Researcher: Which surface does this minibinder cover on the leucine-binding protein domain-containing protein from Halobacteria?

The target sequence, possibly a single domain, is: MNQIEEMDVDIVFGLVAEAGKAPLLAHEQSGTQKPLLGDLVASQSPAYLSDINSDSSLIIGRTFTTWGVDLSSKAQEFVDIYESNYDSRPSKPTWAAFGAYAATQMYARVRTEDGSSLDDTVETMENTTYDLNQTYSVYGPDEESPDGNAYPHDLKYGPGFFQPTWSQWRDGEQVTVYPEQHANGEYQKL

The 63-residue starting binder is: LKTLIIPDVIIDGKHYILNFEFQNGIIKFLSKDKEAAQIMADYMIKTGILEDLQEFVDFMENN

Computed backbone of the complex, before any changes:
């Protein structure tokens, strides 16, 4: 991180897995004013900045869900269940916790039916849309993605389906600032 | 146009620092490690990370 202060760059971009608190801490300790953007799993925890004794406003993470987004009643039920069984909200990473819950719930619809053949299971999943923190839906075997690259049963990606959200840390809280349909606060220009 | 640094890229157990520029969804790596840069560029394009980042950088510039 100390080399970053000497380099002529506008943005630090990180692809940091759950165990990667050290790069984020190094960014804070460097004193740099350059924003840190990326997949910053450790920074998804609501306690992150307090755990490192920081008030940084330079961190913007791709989160796919944040606690500043208005949750559906179904998503809020999941959060309540998760918190009652664990000492934190889903944040390791947030998108995997919600995704696993959504996949399990979609599968449970098939398993409550008496016709449990594999073909019935696949057909039901192909025709199921599940609204949680995002809208979960898959491409059918004859359905083409807009870019032509999706395989059958890939998750639909983009506006109105599963899409990226960007959350800015401000005043010790995460605020989702982009895209507009998921935003719960305005972007504070860095 | 933005210049970005990826401070720790791990490919086959080796660590790299990669610099690049965005220009209209096109990525130009400035780093000497051309093979590592190409691998990262292909990854970012294939996964959609490049497009997502470009959209957000454009948002930052317009706000």
């Amino acid at each position: 991180m100390n080399q970053i202060e000497e380099m002529d760059v506008d943005i630090v971009f990180g692809l940091v897995a759950e165990a990667g608190k050290a790069p984020l801490l190094a960014h804070e300790q460097s004193g740099t004013q350059k924003p840190l953007l990326g997949d910053l799993v450790a920074s998804q925890s609501p306690a992150y900045l307090s755990d490192i004794n920081s008030d940084s406003s330079l961190i913007i993470g791709r989160t796919f869900t944040t606690w500043g987004v208005d949750l559906s009643s179904k998503a809020q039920e999941f959060v309540d269940i998760y918190e009652s069984n664990y000492d934190s909200r889903p944040s390791k990473p947030t998108w995997a916790a919600f995704g696993a819950y959504a996949a399990t719930q979609m599968y449970a619809r098939v398993r409550t039916e008496d016709g449990s053949s594999l073909d019935d299971t696949v057909e039901t999943m192909e025709n199921t849309t599940y609204d949680l923190n995002q809208t979960y839906s898959v491409y059918g075997p004859d359905e083409e993605s807009p870019d032509g690259n999706a395989y059958p049963h890939d998750l639909k990606y983009g506006p109105g389906f599963f899409q990226p959200t960007w959350s800015q840390w401000r005043d010790g809280e995460q605020v989702t600032v982009y895209p507009e349909q998921h935003a719960n606060g305005e972007y504070q220009k860095l | 146009l933005k210049t970005l640094i990826i401070p720790d890229v791990i490919i086959d157990g080796k660590h790299y620092i990669l610099n690049f520029e965005f220009q209209n969804g096109i990525i130009k790596f400035l780093s000497k490690d051309k093979e590592a840069a190409q691998i990262m560029a292909d990854y970012m394009i294939k996964t959609g990370i490049l497009e997502d980042l470009q959209e957000f950088v454009d948002f930052m510039e317009n706000n």

Modeller: It covers an exposed strand edge and a neighboring hydrophobic patch. The binder's first strand pairs with the backbone of target D10, I11 and F13. Its second helix sets F56 among target L37, I60, W166, V177 and Y178, while binder D52 forms a salt bridge with target R62. All structures and binding effects here are computed, and none has been checked by experiment. Each mutant is made from, and compared with, the template, the best binder so far.

Researcher: What do D52->M and E55->F do in the second helix?

Modeller: Predicted affinity falls. M52 gives up the salt bridge to target R62 and a hydrogen bond to Y157, meeting target L37, W166 and Y178 instead. F55 leans on target Y178, but the pose shifts and binder F56 loses part of its pocket.

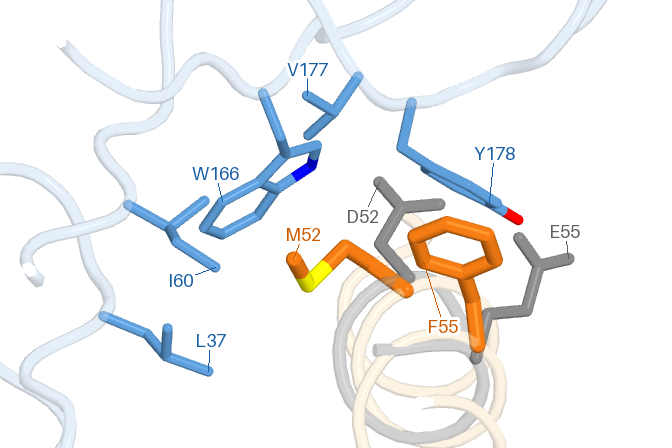
D52->M and E55->F near target L37, W166 and Y178, with the old binder laid onto the new pose, old side chains gray, new ones orange and target residues blue. These views use one predicted model apiece and draw its polar contacts as dashes; the discussion ignores those that don't recur across predictions.

Researcher: And I5->V in the first strand, with D52->L and M60->A in the second helix?

Modeller: This mutant ranks worse. V5 preserves the strand pairing and A60 still touches target Y187. L52 stays beside target R62 but cannot form aspartate's polar bonds, a plausible cost, though not an isolated one.

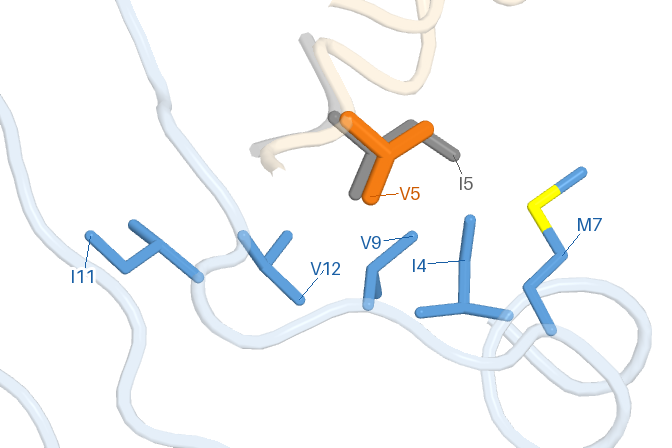
I5->V near target M7, V9 and V12.

Researcher: What about T3->N, L4->I and I5->K along the first strand?

Modeller: The calculation strongly disfavors them and finds no reliable pose. Binder I5 normally nestles against target M7, V9 and V12, greasy surroundings that probably suit a charged lysine poorly.

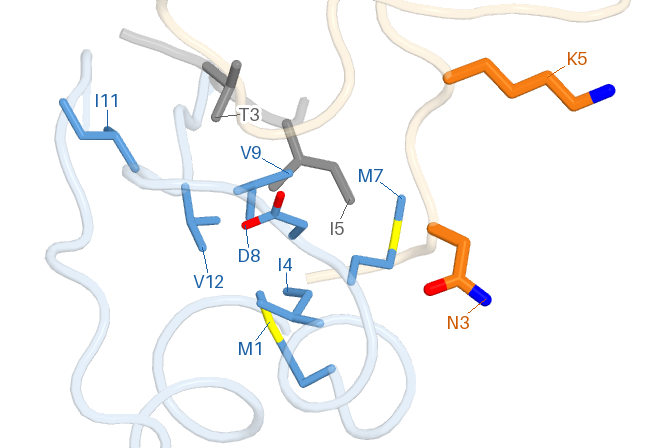
I5->K and T3->N, laid onto the earlier pose, near target M7, V9 and V12.

Researcher: How do T3->K, L4->V and F56->W fare?

Modeller: They underperform in silico. K3 gains a salt bridge with target D8, but the shorter V4 loses target F13. W56 keeps phenylalanine's partners and adds target Y187, while binder F59 loses target V177. Either size change might be responsible.

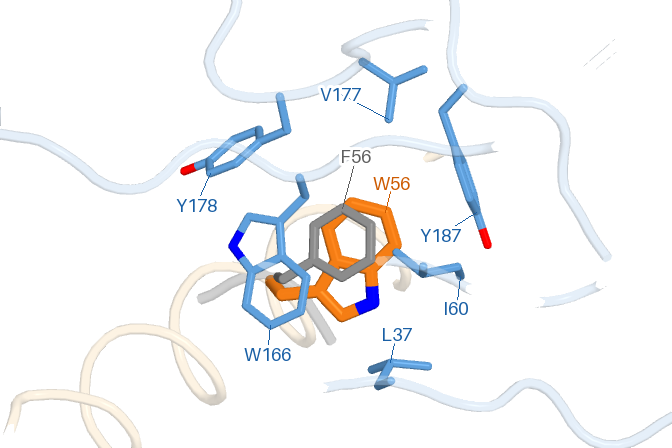
F56->W among target L37, W166, Y178 and Y187.

Researcher: What follows from N19->R in the second strand, with D52->R and L53->Q?

Modeller: Predicted binding is sharply reduced, and the binder's placement becomes uncertain. R52 would put a positive charge beside target R62, and Q53 would replace a hydrophobic partner of target F13 with a polar one. Binder N19 only grazes target M7, so it may matter less.

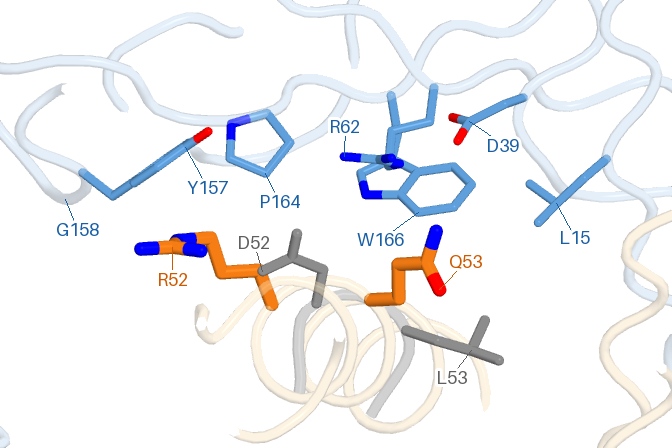
D52->R and L53->Q near target R62, Y157 and P164.

Researcher: And I17->L, in the second strand, with F56->M?

Modeller: Predicted binding is essentially unchanged. Position 17 stays peripheral. M56 retains only target W166 and Y178, but binder M60 reaches target L37 and binder V57 meets target I11, which may compensate.

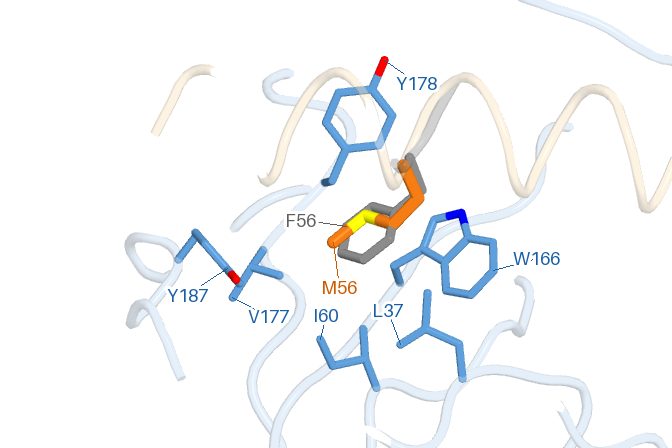
F56->M near target L37, W166 and Y178.

Researcher: What happens with I5->K and D52->Q?

Modeller: Predicted affinity falls steeply, with no trustworthy pose. Lysine again replaces a side chain held against hydrophobic target residues, and neutral glutamine cannot make the salt bridge to target R62. Both could contribute.

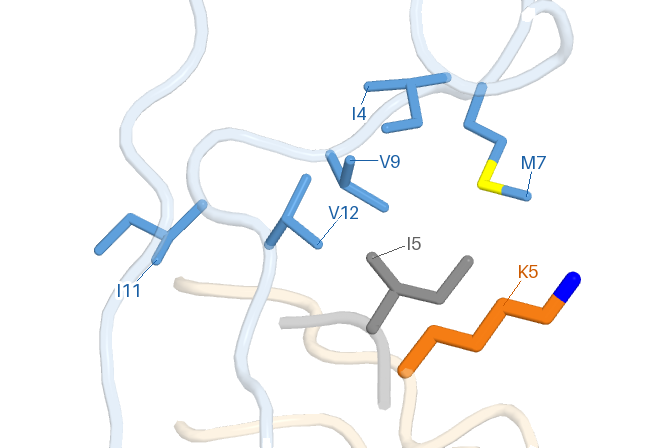
I5->K near target M7, V9 and V12.

Researcher: How about D52->L with F56->L?

Modeller: The pair ranks worse, and the pose is too uncertain to read contacts from. Removing both the charge facing target R62 and the ring in the hydrophobic patch may loosen the helix.

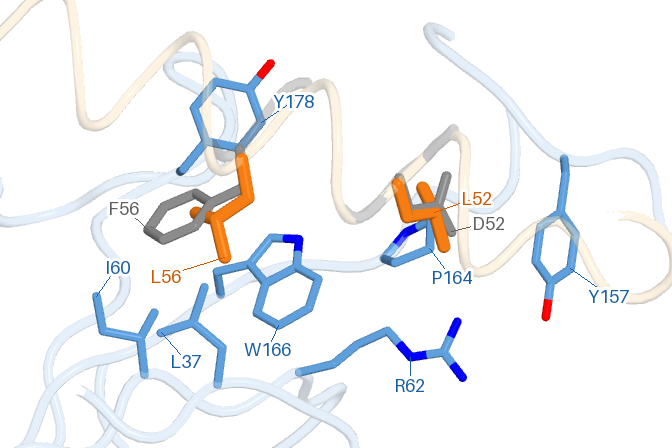
F56->L and D52->L near target L37, R62 and W166.

Researcher: What if F56->L comes with L4->F?

Modeller: That ranks about level with the template. L56 holds only target W166, while F4 keeps leucine's partners, target I11 and F13. New contacts elsewhere, including binder F20 against target F13, may offset the emptier pocket.

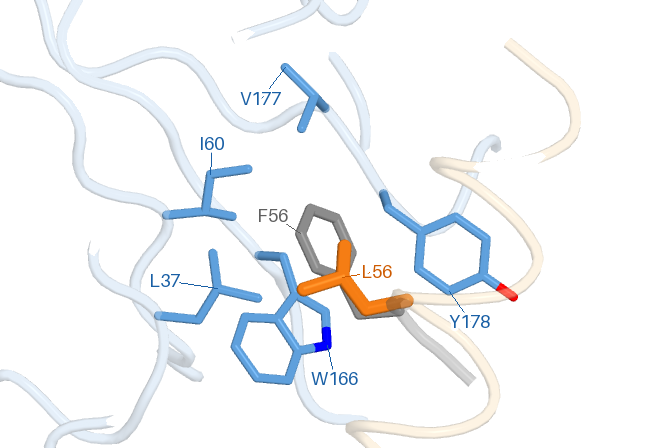
F56->L among target L37, I60, W166 and Y178.

Researcher: And T3->K with L4->F?

Modeller: Predicted binding is improved, and this becomes the template. K3 trades threonine's contact with target V9 for a salt bridge to target D8, keeping the backbone pairing. F4 covers target I11 and F13, and binder F20 again meets F13. Each mutation has appeared in other company without a gain, so neither earns sole credit.

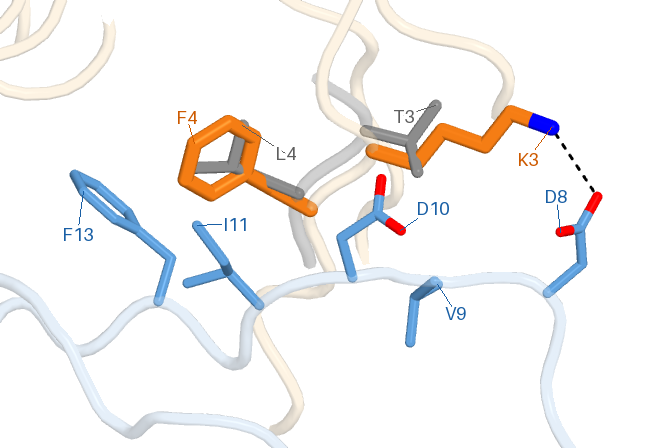
T3->K and L4->F near target D8, I11 and F13.

Researcher: What do K3->V, P7->A and I10->T do to that strand?

Modeller: They outperform the template in silico and are carried forward. The strand slips by one residue: binder K2 takes over the salt bridge to target D8, and F4 takes the former place of I5 against target M7 and V9. V3 now rests on target I11. A7 brushes target L15 where proline met V12, and position 10 still lacks a steady partner. Valine suits strands and proline interrupts their hydrogen bonding, which may encourage the new alignment.

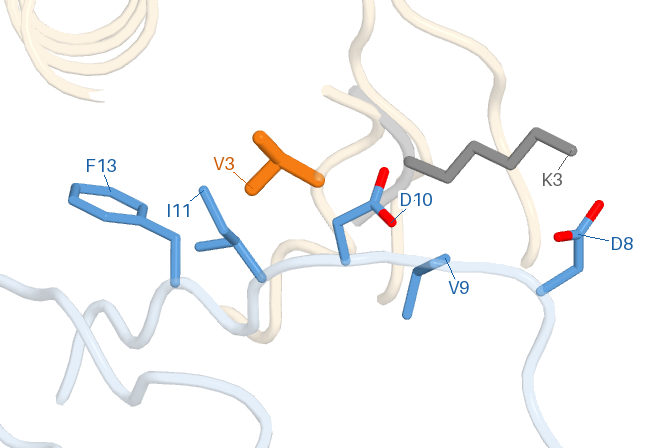
K3->V near target D8, I11 and F13.

Researcher: How do V3->R and D8->E, both in the binder's first strand, compare?

Modeller: They rank far worse. R3 scarcely reaches target I11, and E8 keeps aspartate's backbone bond to target L15 but loses the one to A17. Position 3 accepted lysine earlier, but now faces a hydrophobic partner, probably a poorer setting for charge.

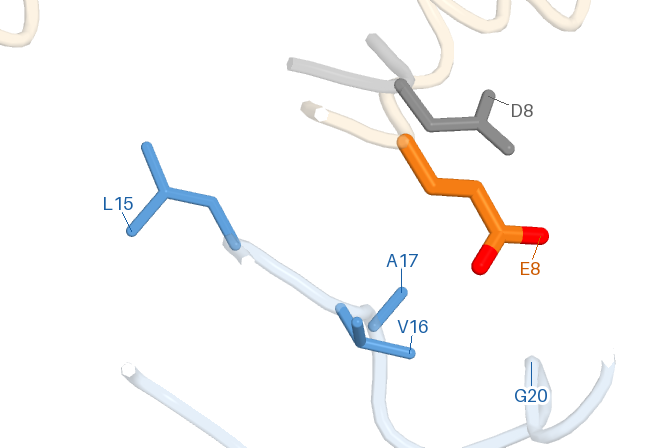
D8->E near target L15, V16 and A17.

Researcher: And V3->I with V9->I?

Modeller: Predicted affinity holds about steady. I3 sits on target I11 as valine does, and binder position 9 loses only glancing contacts with target L15 and A17. The template stays.

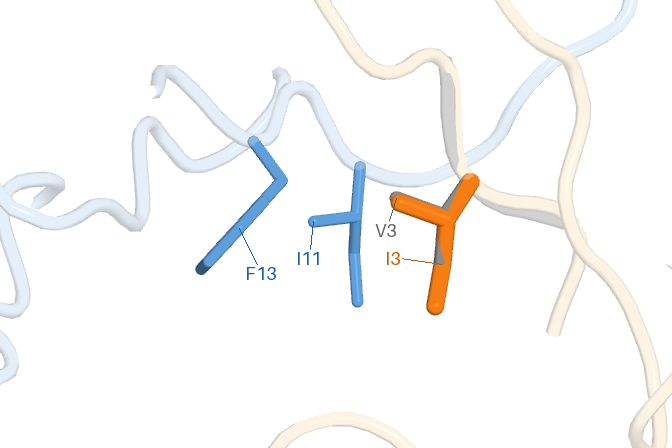
V3->I beside target I11 and F13.

Researcher: What about D8->E, E55->A and M60->A?

Modeller: This mutant is heavily disfavored by the calculation. E8 makes new hydrogen bonds to a target loop, but loses backbone pairing with A17 and approaches the like-charged target E18. A55 gives up a hydrogen bond to target Y178, and A60 loses target I11. Repulsion and lost packing may add up.

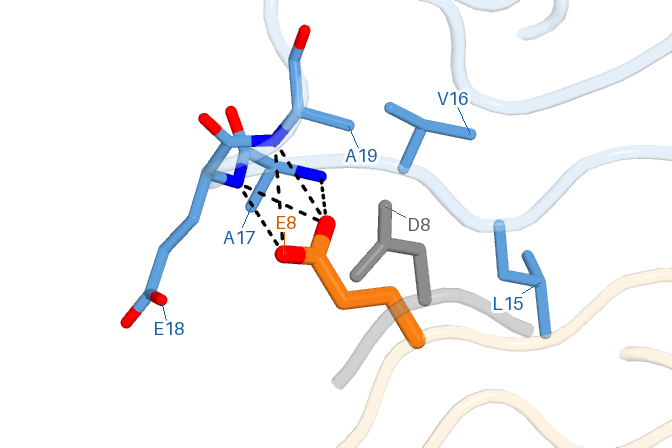
D8->E near target A17, E18 and A19.

Researcher: How do D8->S, F56->A and F59->W turn out?

Modeller: Predicted binding is reduced. S8 loses the backbone bond to target A17, and little A56 touches only target W166. Farther along the helix, W59 adds target V177, apparently too little compensation.

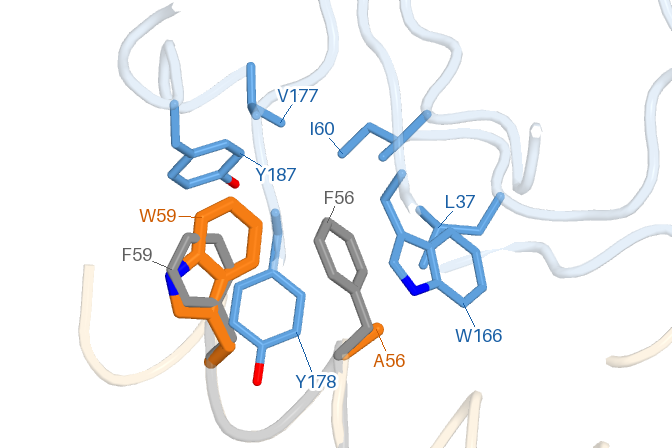
F56->A and F59->W near target W166, V177 and Y187.

Researcher: And D52->W, V57->A and F59->M?

Modeller: They underperform in silico. W52 abandons the polar bonds for target L37, W166 and Y178, seemingly displacing binder F56 from the latter two. M59 also loses target Y178, while position 57 still only skims target I11.

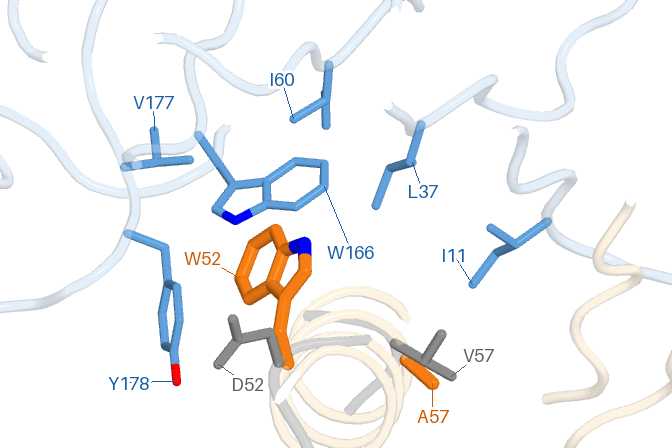
D52->W and V57->A near target I11, L37 and W166, with the old binder laid onto the new pose.

Researcher: Which design is best overall?

Modeller: The one carrying T3->V, L4->F, P7->A and I10->T, which ranks far better than the start and has a confidently predicted interface: LKVFIIADVTIDGKHYILNFEFQNGIIKFLSKDKEAAQIMADYMIKTGILEDLQEFVDFMENN

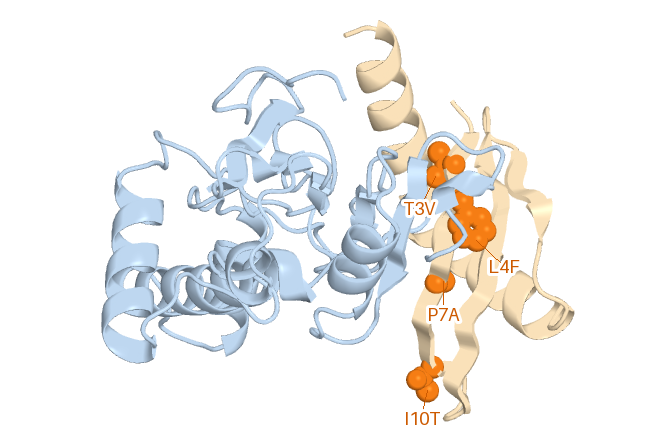
The final complex, with the target pale blue, the binder pale orange and side chains that differ from the start as orange spheres.

Researcher: What does this target want from a binder?

Modeller: The predictions favor a strand paired along the target from D10 to A17. On the binder, that means lysine at 2 facing target D8, valine or isoleucine at 3, hydrophobic residues at 4 through 6, and aspartate at 8. In the helix, they favor D52 against target R62 and Y157, hydrophobic I49 and L53 over target F13, and a sizable nonpolar residue at 56, such as phenylalanine, supported by E55, F59 and M60.

Because the mutations come in groups, the cautions are inferences: avoid charge where the strand meets hydrophobic residues, replacing binder D8 or D52, and shrinking position 56 to alanine.